A minibinder against a cysteine-rich DPF motif protein

The starting design was a 68-residue minibinder that laid a strand and a helix against cysteine-rich DPF motif domain-containing protein 1 from Hexacorallia. All structures and binding effects described here came from computation, not experiment.

Target sequence: MSETAAEKPMFTCSSCGFECHFEYFGKKPPFSKSVVLLEDAYVIHDPFSPNSGHLTLGGQCCLCSTNICVAQTCSIFYTKRFCISCVEKNTEEFPDEIHKDLQRKDVSRS

Starting binder: MLKKVELKYGRELYVFKEKKGYLLILVDKNGSIADAFLVSDDVDIDKFVEEQVPAYDRFFKRLLKANQ

The binder's fourth strand and its flanking loops made backbone hydrogen bonds with target S34, V36 and F77. On that strand, D35 formed a salt bridge with target R81, and F37 lay against target V35, L37 and H54. The binder's helix set F59 and L63 on a largely hydrophobic surface including target F18, L55, L57 and V70, while its R58 paired with target D46.

The first mutant, S32T, was predicted to improve binding. In a binder loop, S32 had only grazed target I76 and D101, whereas threonine packed against both. Its extra methyl group probably filled space that serine left open, although binder F59 lost contact with target V70. This mutant became the current lead.

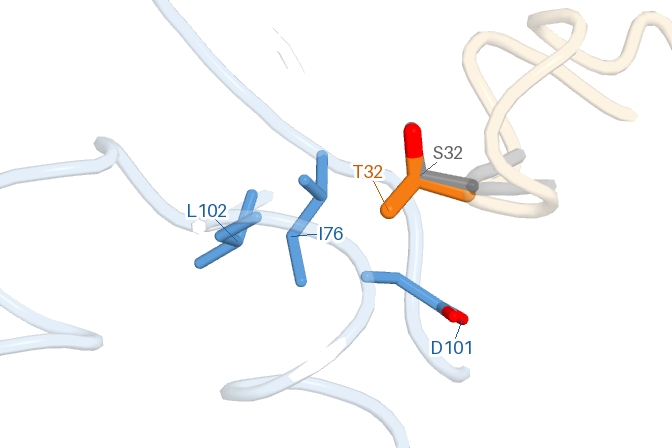
S32T beside target I76, D101 and L102, with the old side chain gray, the new one orange and target residues blue. Only one of the repeated predictions is pictured each time, with dashes for its possible hydrogen bonds; the text follows the consensus of the predictions, so the two can differ.

F59Y, in the binder's helix, was expected to be a weaker binder than the current lead. Tyrosine kept the contacts with target L55 and L57 but exchanged F18 for I44, and binder R11 and N30 lost hydrogen bonds to the target backbone. A hydroxyl is costly to bury and may have suited this nonpolar patch poorly. F59 was retained.

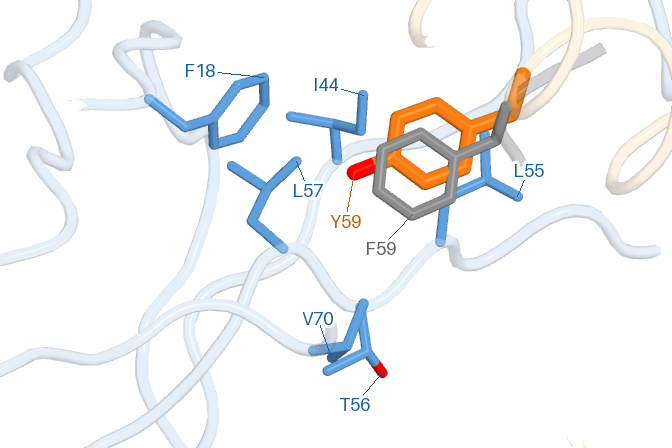
F59Y among target F18, I44, L55, L57 and V70.

L23W/F48L left predicted binding about the same. Tryptophan on the binder's third strand rested on target L38, which leucine had hardly reached, but the smaller side chain at helix position 48 let go of target V35 and G53. Gains and losses may have cancelled, and neither substitution was kept.

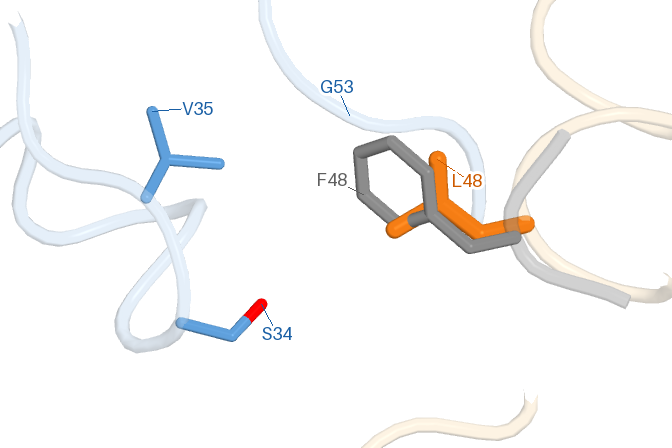
F48L near target S34, V35 and G53.

For Y56F, too, no real change in binding was expected. Either ring packed from the binder's helix onto target L55, suggesting that the hydroxyl contributed little there. The current lead stayed as it was.

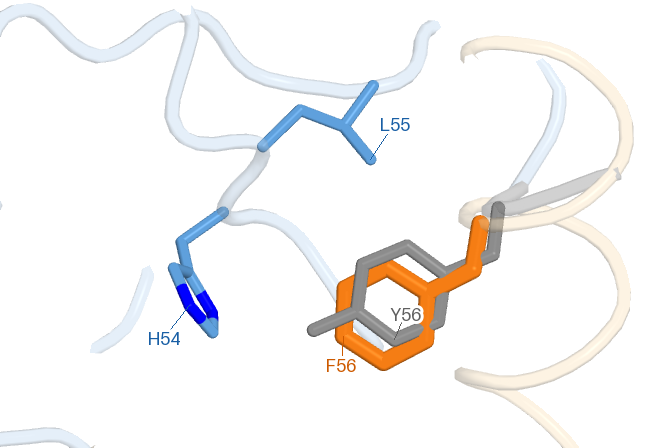
Y56F beside target H54 and L55.

The helix mutant F48Y/R62F was predicted to bind about as well as the current lead. Tyrosine preserved the packing on target V35 and G53. Phenylalanine at 62 still touched target F18, but gave up arginine's contact with C20 and its hydrogen bond to the backbone of E19. The pair was tolerated but not adopted.

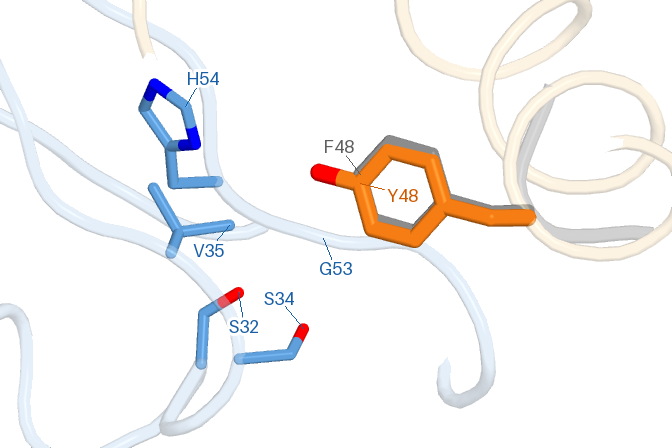
F48Y with target S32, S34, V35, G53 and H54.

E12T/Y14R was expected to be a stronger binder. Neither position, both on the binder's second strand, touched the target steadily before or after. Elsewhere, binder Q52 gained packing on target G53, and binder F59 on target T56. The effect may have been indirect, through the binder's fold or its more positive charge, but the contacts did not establish a cause. Both substitutions joined S32T in the current lead.

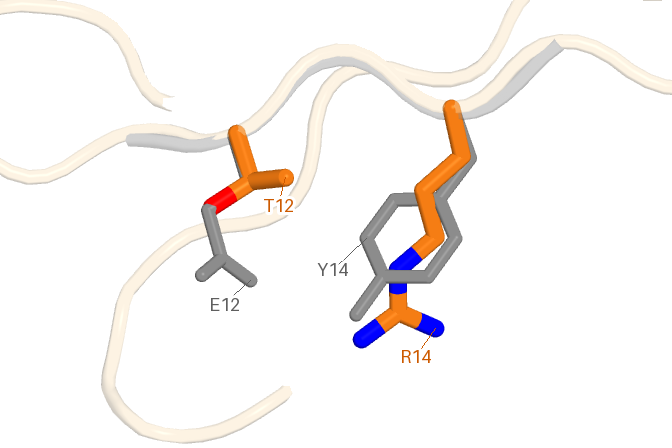
E12T/Y14R, with no target residue close enough to be drawn.

A34S was predicted to impair binding. This position on the binder's fourth strand kept its backbone hydrogen bond to target R81, but binder N30 lost its hydrogen bond to target Q72, and binder F59 slipped off target T56. A polar hydroxyl may have been awkward near the hydrophobic target residues V70 and F77. Alanine stayed.

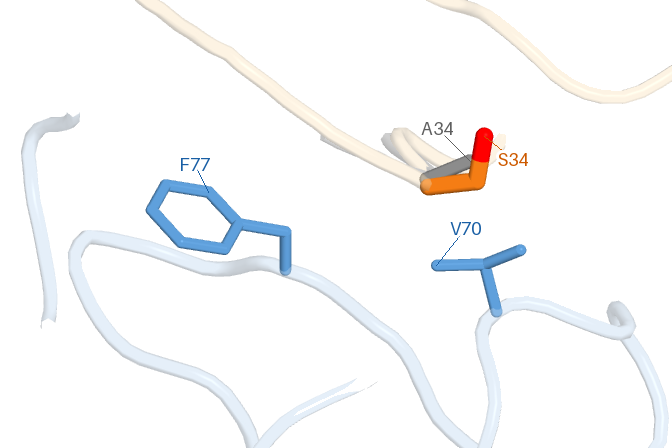
A34S near target V70 and F77.

With D42S/R58L, a weaker binder was expected. Loop position 42 had no lasting target contact in either form. In the helix, leucine still packed on target F48 but could not reproduce arginine's salt bridge to target D46 or its hydrogen bond to S49. Binder Q52 also lost its hold on target G53. The missing polar contacts were the likelier cause, though the substitutions were not tested separately, and both were dropped.

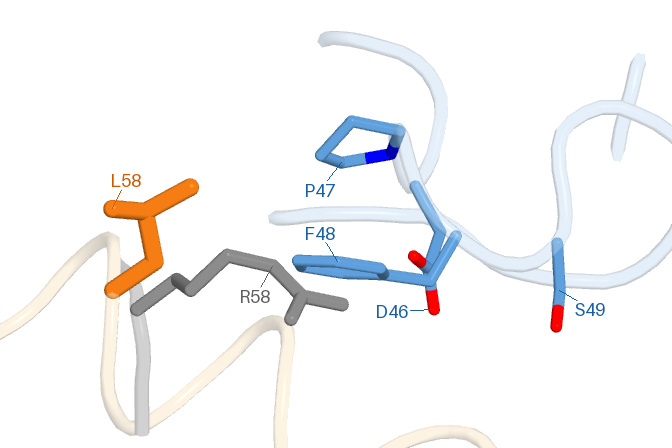
R58L beside target D46, P47, F48 and S49.

F37N/R58M was predicted to impair binding severely. On the fourth strand, asparagine still touched target V35 and L37 but no longer H54, and it offered a small polar amide in place of a broad nonpolar ring. Methionine packed on target P47 and F48, without the bonds to D46 and S49. The drop exceeded that of the mutant carrying R58L, which hinted that F37 mattered, without isolating its share. The current lead was unchanged.

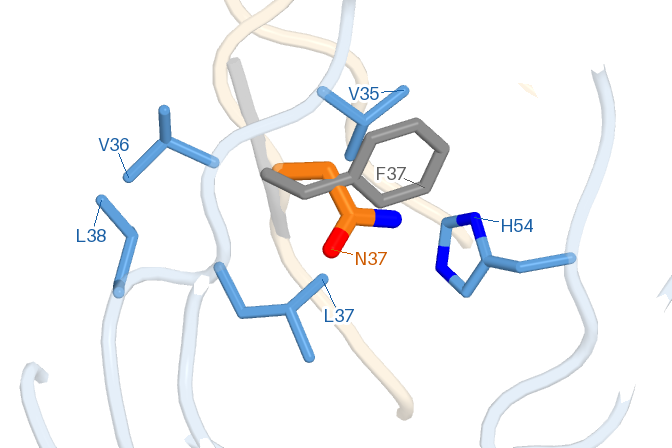
F37N against target V35, V36, L37, L38 and H54.

S40D made little difference to predicted binding. This binder loop residue kept its backbone hydrogen bond with target S34, and aspartate added some packing on the same residue. A main-chain bond can survive a change of side chain, which may explain the tolerance. Serine was retained.

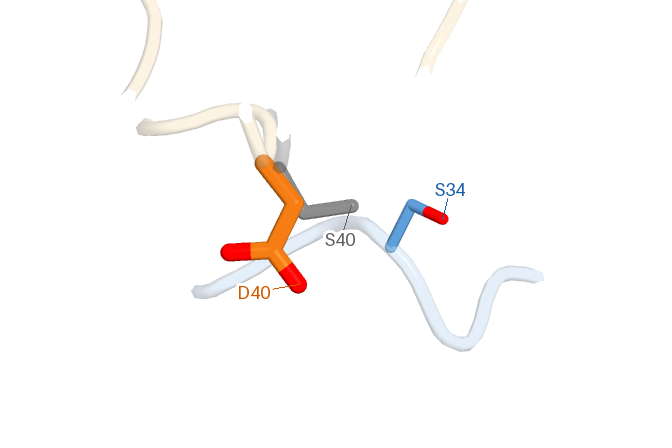
S40D next to target S34.

D35H/R58Q was expected to bind more weakly than the current lead. Histidine on the fourth strand still lay against target T56, but lost aspartate's hydrogen bond to it and the salt bridge with target R81. Glutamine, though polar, made neither of arginine's bonds to target D46 and S49. Removing charge pairs on both strand and helix plausibly explained the result, and the mutant was set aside.

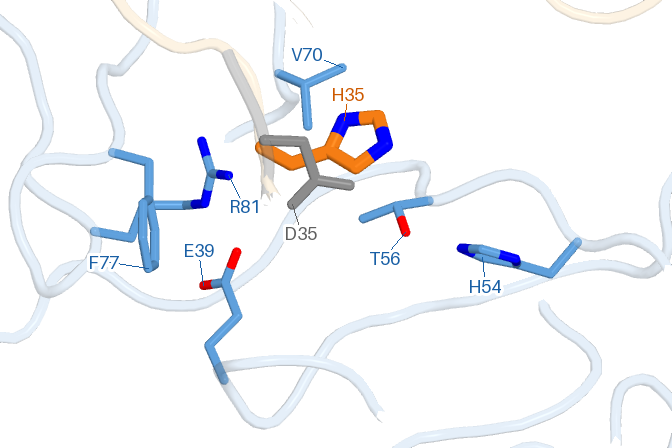
D35H among target E39, H54, T56, F77 and R81.

The prediction for R11Y/N67F was impaired binding. Tyrosine on the second strand merely brushed target Q72, where arginine had hydrogen-bonded to the backbone of target V70. At the end of the helix, phenylalanine packed on target C16, A71 and C74 but forfeited asparagine's hydrogen bond to T73. Binder L63 also came off target V70. The added nonpolar contact apparently did not repay these losses, and neither substitution was carried forward.

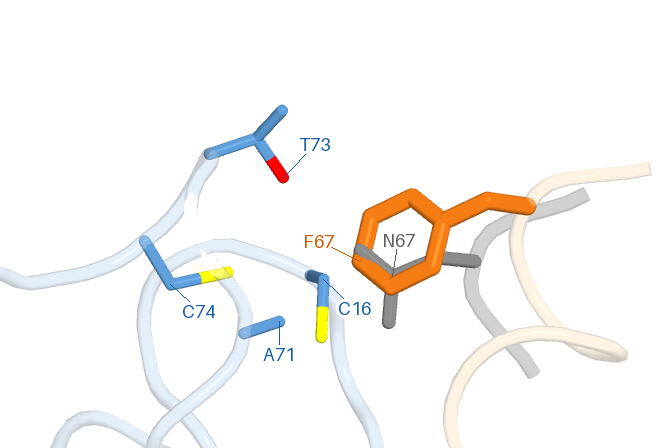
N67F with target C16, A71, T73 and C74.

L23R/D28A was predicted to improve binding. Arginine at 23, like leucine, scarcely touched target L38. In the binder loop, alanine largely withdrew from target Q72, on which aspartate had packed, and the backbones of binder K29 and N30 now hydrogen-bonded to Q72. The earlier N30 bonds to target Q72 and D101 disappeared, as did the R11 bond to target V70. The smaller residue may have let the loop settle more favorably, though L23R could also have contributed. Both entered the current lead.

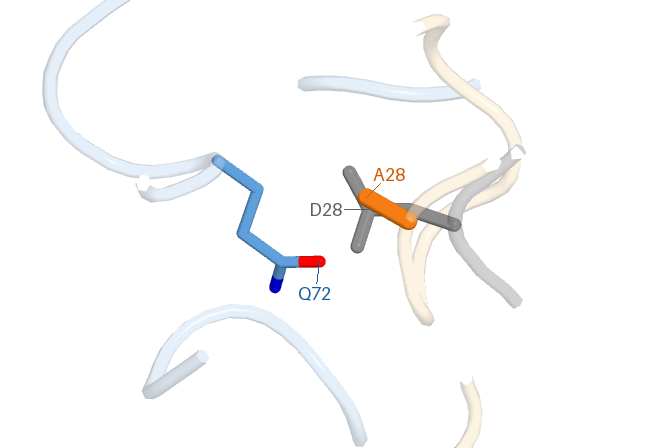
D28A beside target Q72.

V43A/E51K was expected to be neither a stronger nor a weaker binder. Loop position 43 only skimmed target S34 with either side chain. In the helix, glutamate had packed on target N51, while lysine made only glancing contact with N51 and S52. Both positions seemed peripheral, and the pair was not kept.

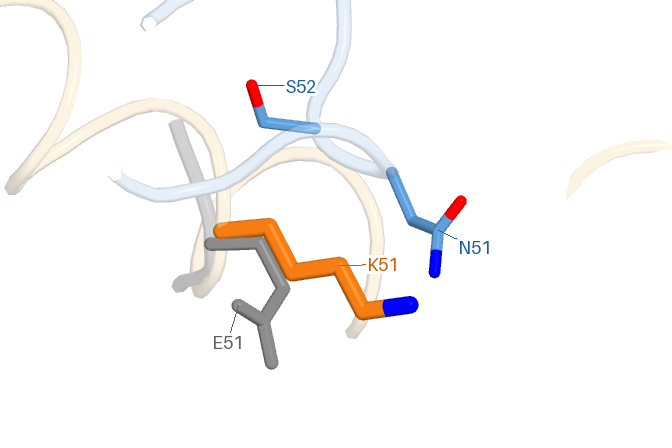
E51K near target N51 and S52.

A28D/Q52R was predicted to impair binding. With aspartate restored, its packing on target Q72 returned and the K29 and N30 backbone bonds to Q72 vanished, supporting the idea that position 28 governed this binder loop. In the helix, arginine kept the hydrogen bond to the backbone of target H54 and packed on that residue, but lost glutamine's bond and packing with G53. Either substitution could have been responsible, so A28 and Q52 both remained.

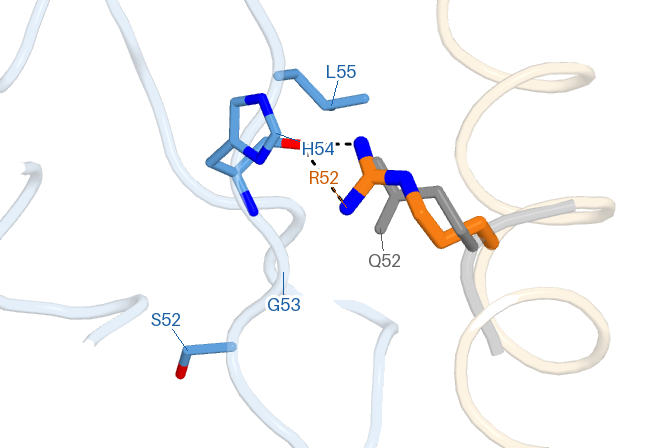
Q52R with target S52, G53, H54 and L55.

R11Q/F59Y was expected to be a weaker binder. Binder R11 was by now only loosely in touch with the target, and glutamine made no steady contact. Tyrosine hydrogen-bonded to the backbone of target T56 but left V70, as did binder F60 and L63. As with F59Y alone, the hydroxyl appeared to disturb hydrophobic packing, even though here it had a hydrogen bond to offer. The mutant was not adopted.

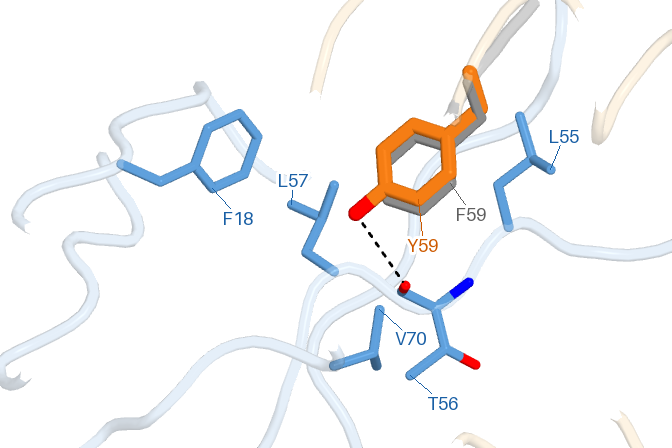
F59Y among target F18, L55, T56, L57 and V70.

The best design overall was therefore E12T/Y14R/L23R/D28A/S32T. It was predicted to bind far better than the starting design, with a confidently modelled interface.

Final binder: MLKKVELKYGRTLRVFKEKKGYRLILVAKNGTIADAFLVSDDVDIDKFVEEQVPAYDRFFKRLLKANQ

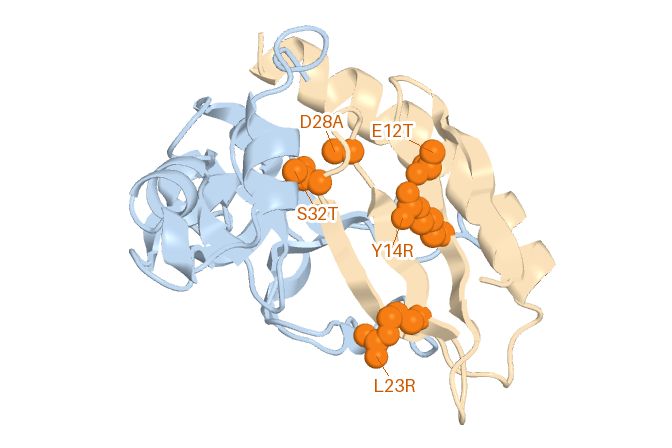
The final complex, with the target pale blue, the binder pale orange and side chains that differ from the start as orange spheres.

For this target, the predictions favored a binder that paired its backbone with target S34, V36 and F77 and covered the neighboring hydrophobic surfaces. Binder F59 and L63 supplied nonpolar bulk around target L55, L57, V70 and F18, and F37 did so at target V35, L37 and H54. Hydroxyls at binder positions 34 and 59 were disfavored. The predictions also favored keeping an acid at binder 35 opposite target R81, arginine at 58 opposite target D46, and the hydrogen-bonding amides Q52 and N67, although these positions and F37 were changed only in double mutants. Extra nonpolar contact did not appear to make up for losing such polar partners.

In the binder loop, the preferred residues were threonine at 32, against target I76, D101 and L102, and probably alanine at 28, leaving the backbone free to bond with target Q72. T12, R14 and R23 accompanied predicted gains without a clear interface role, while binder positions 40, 43, 48, 51, 56 and 62 tolerated the substitutions tried.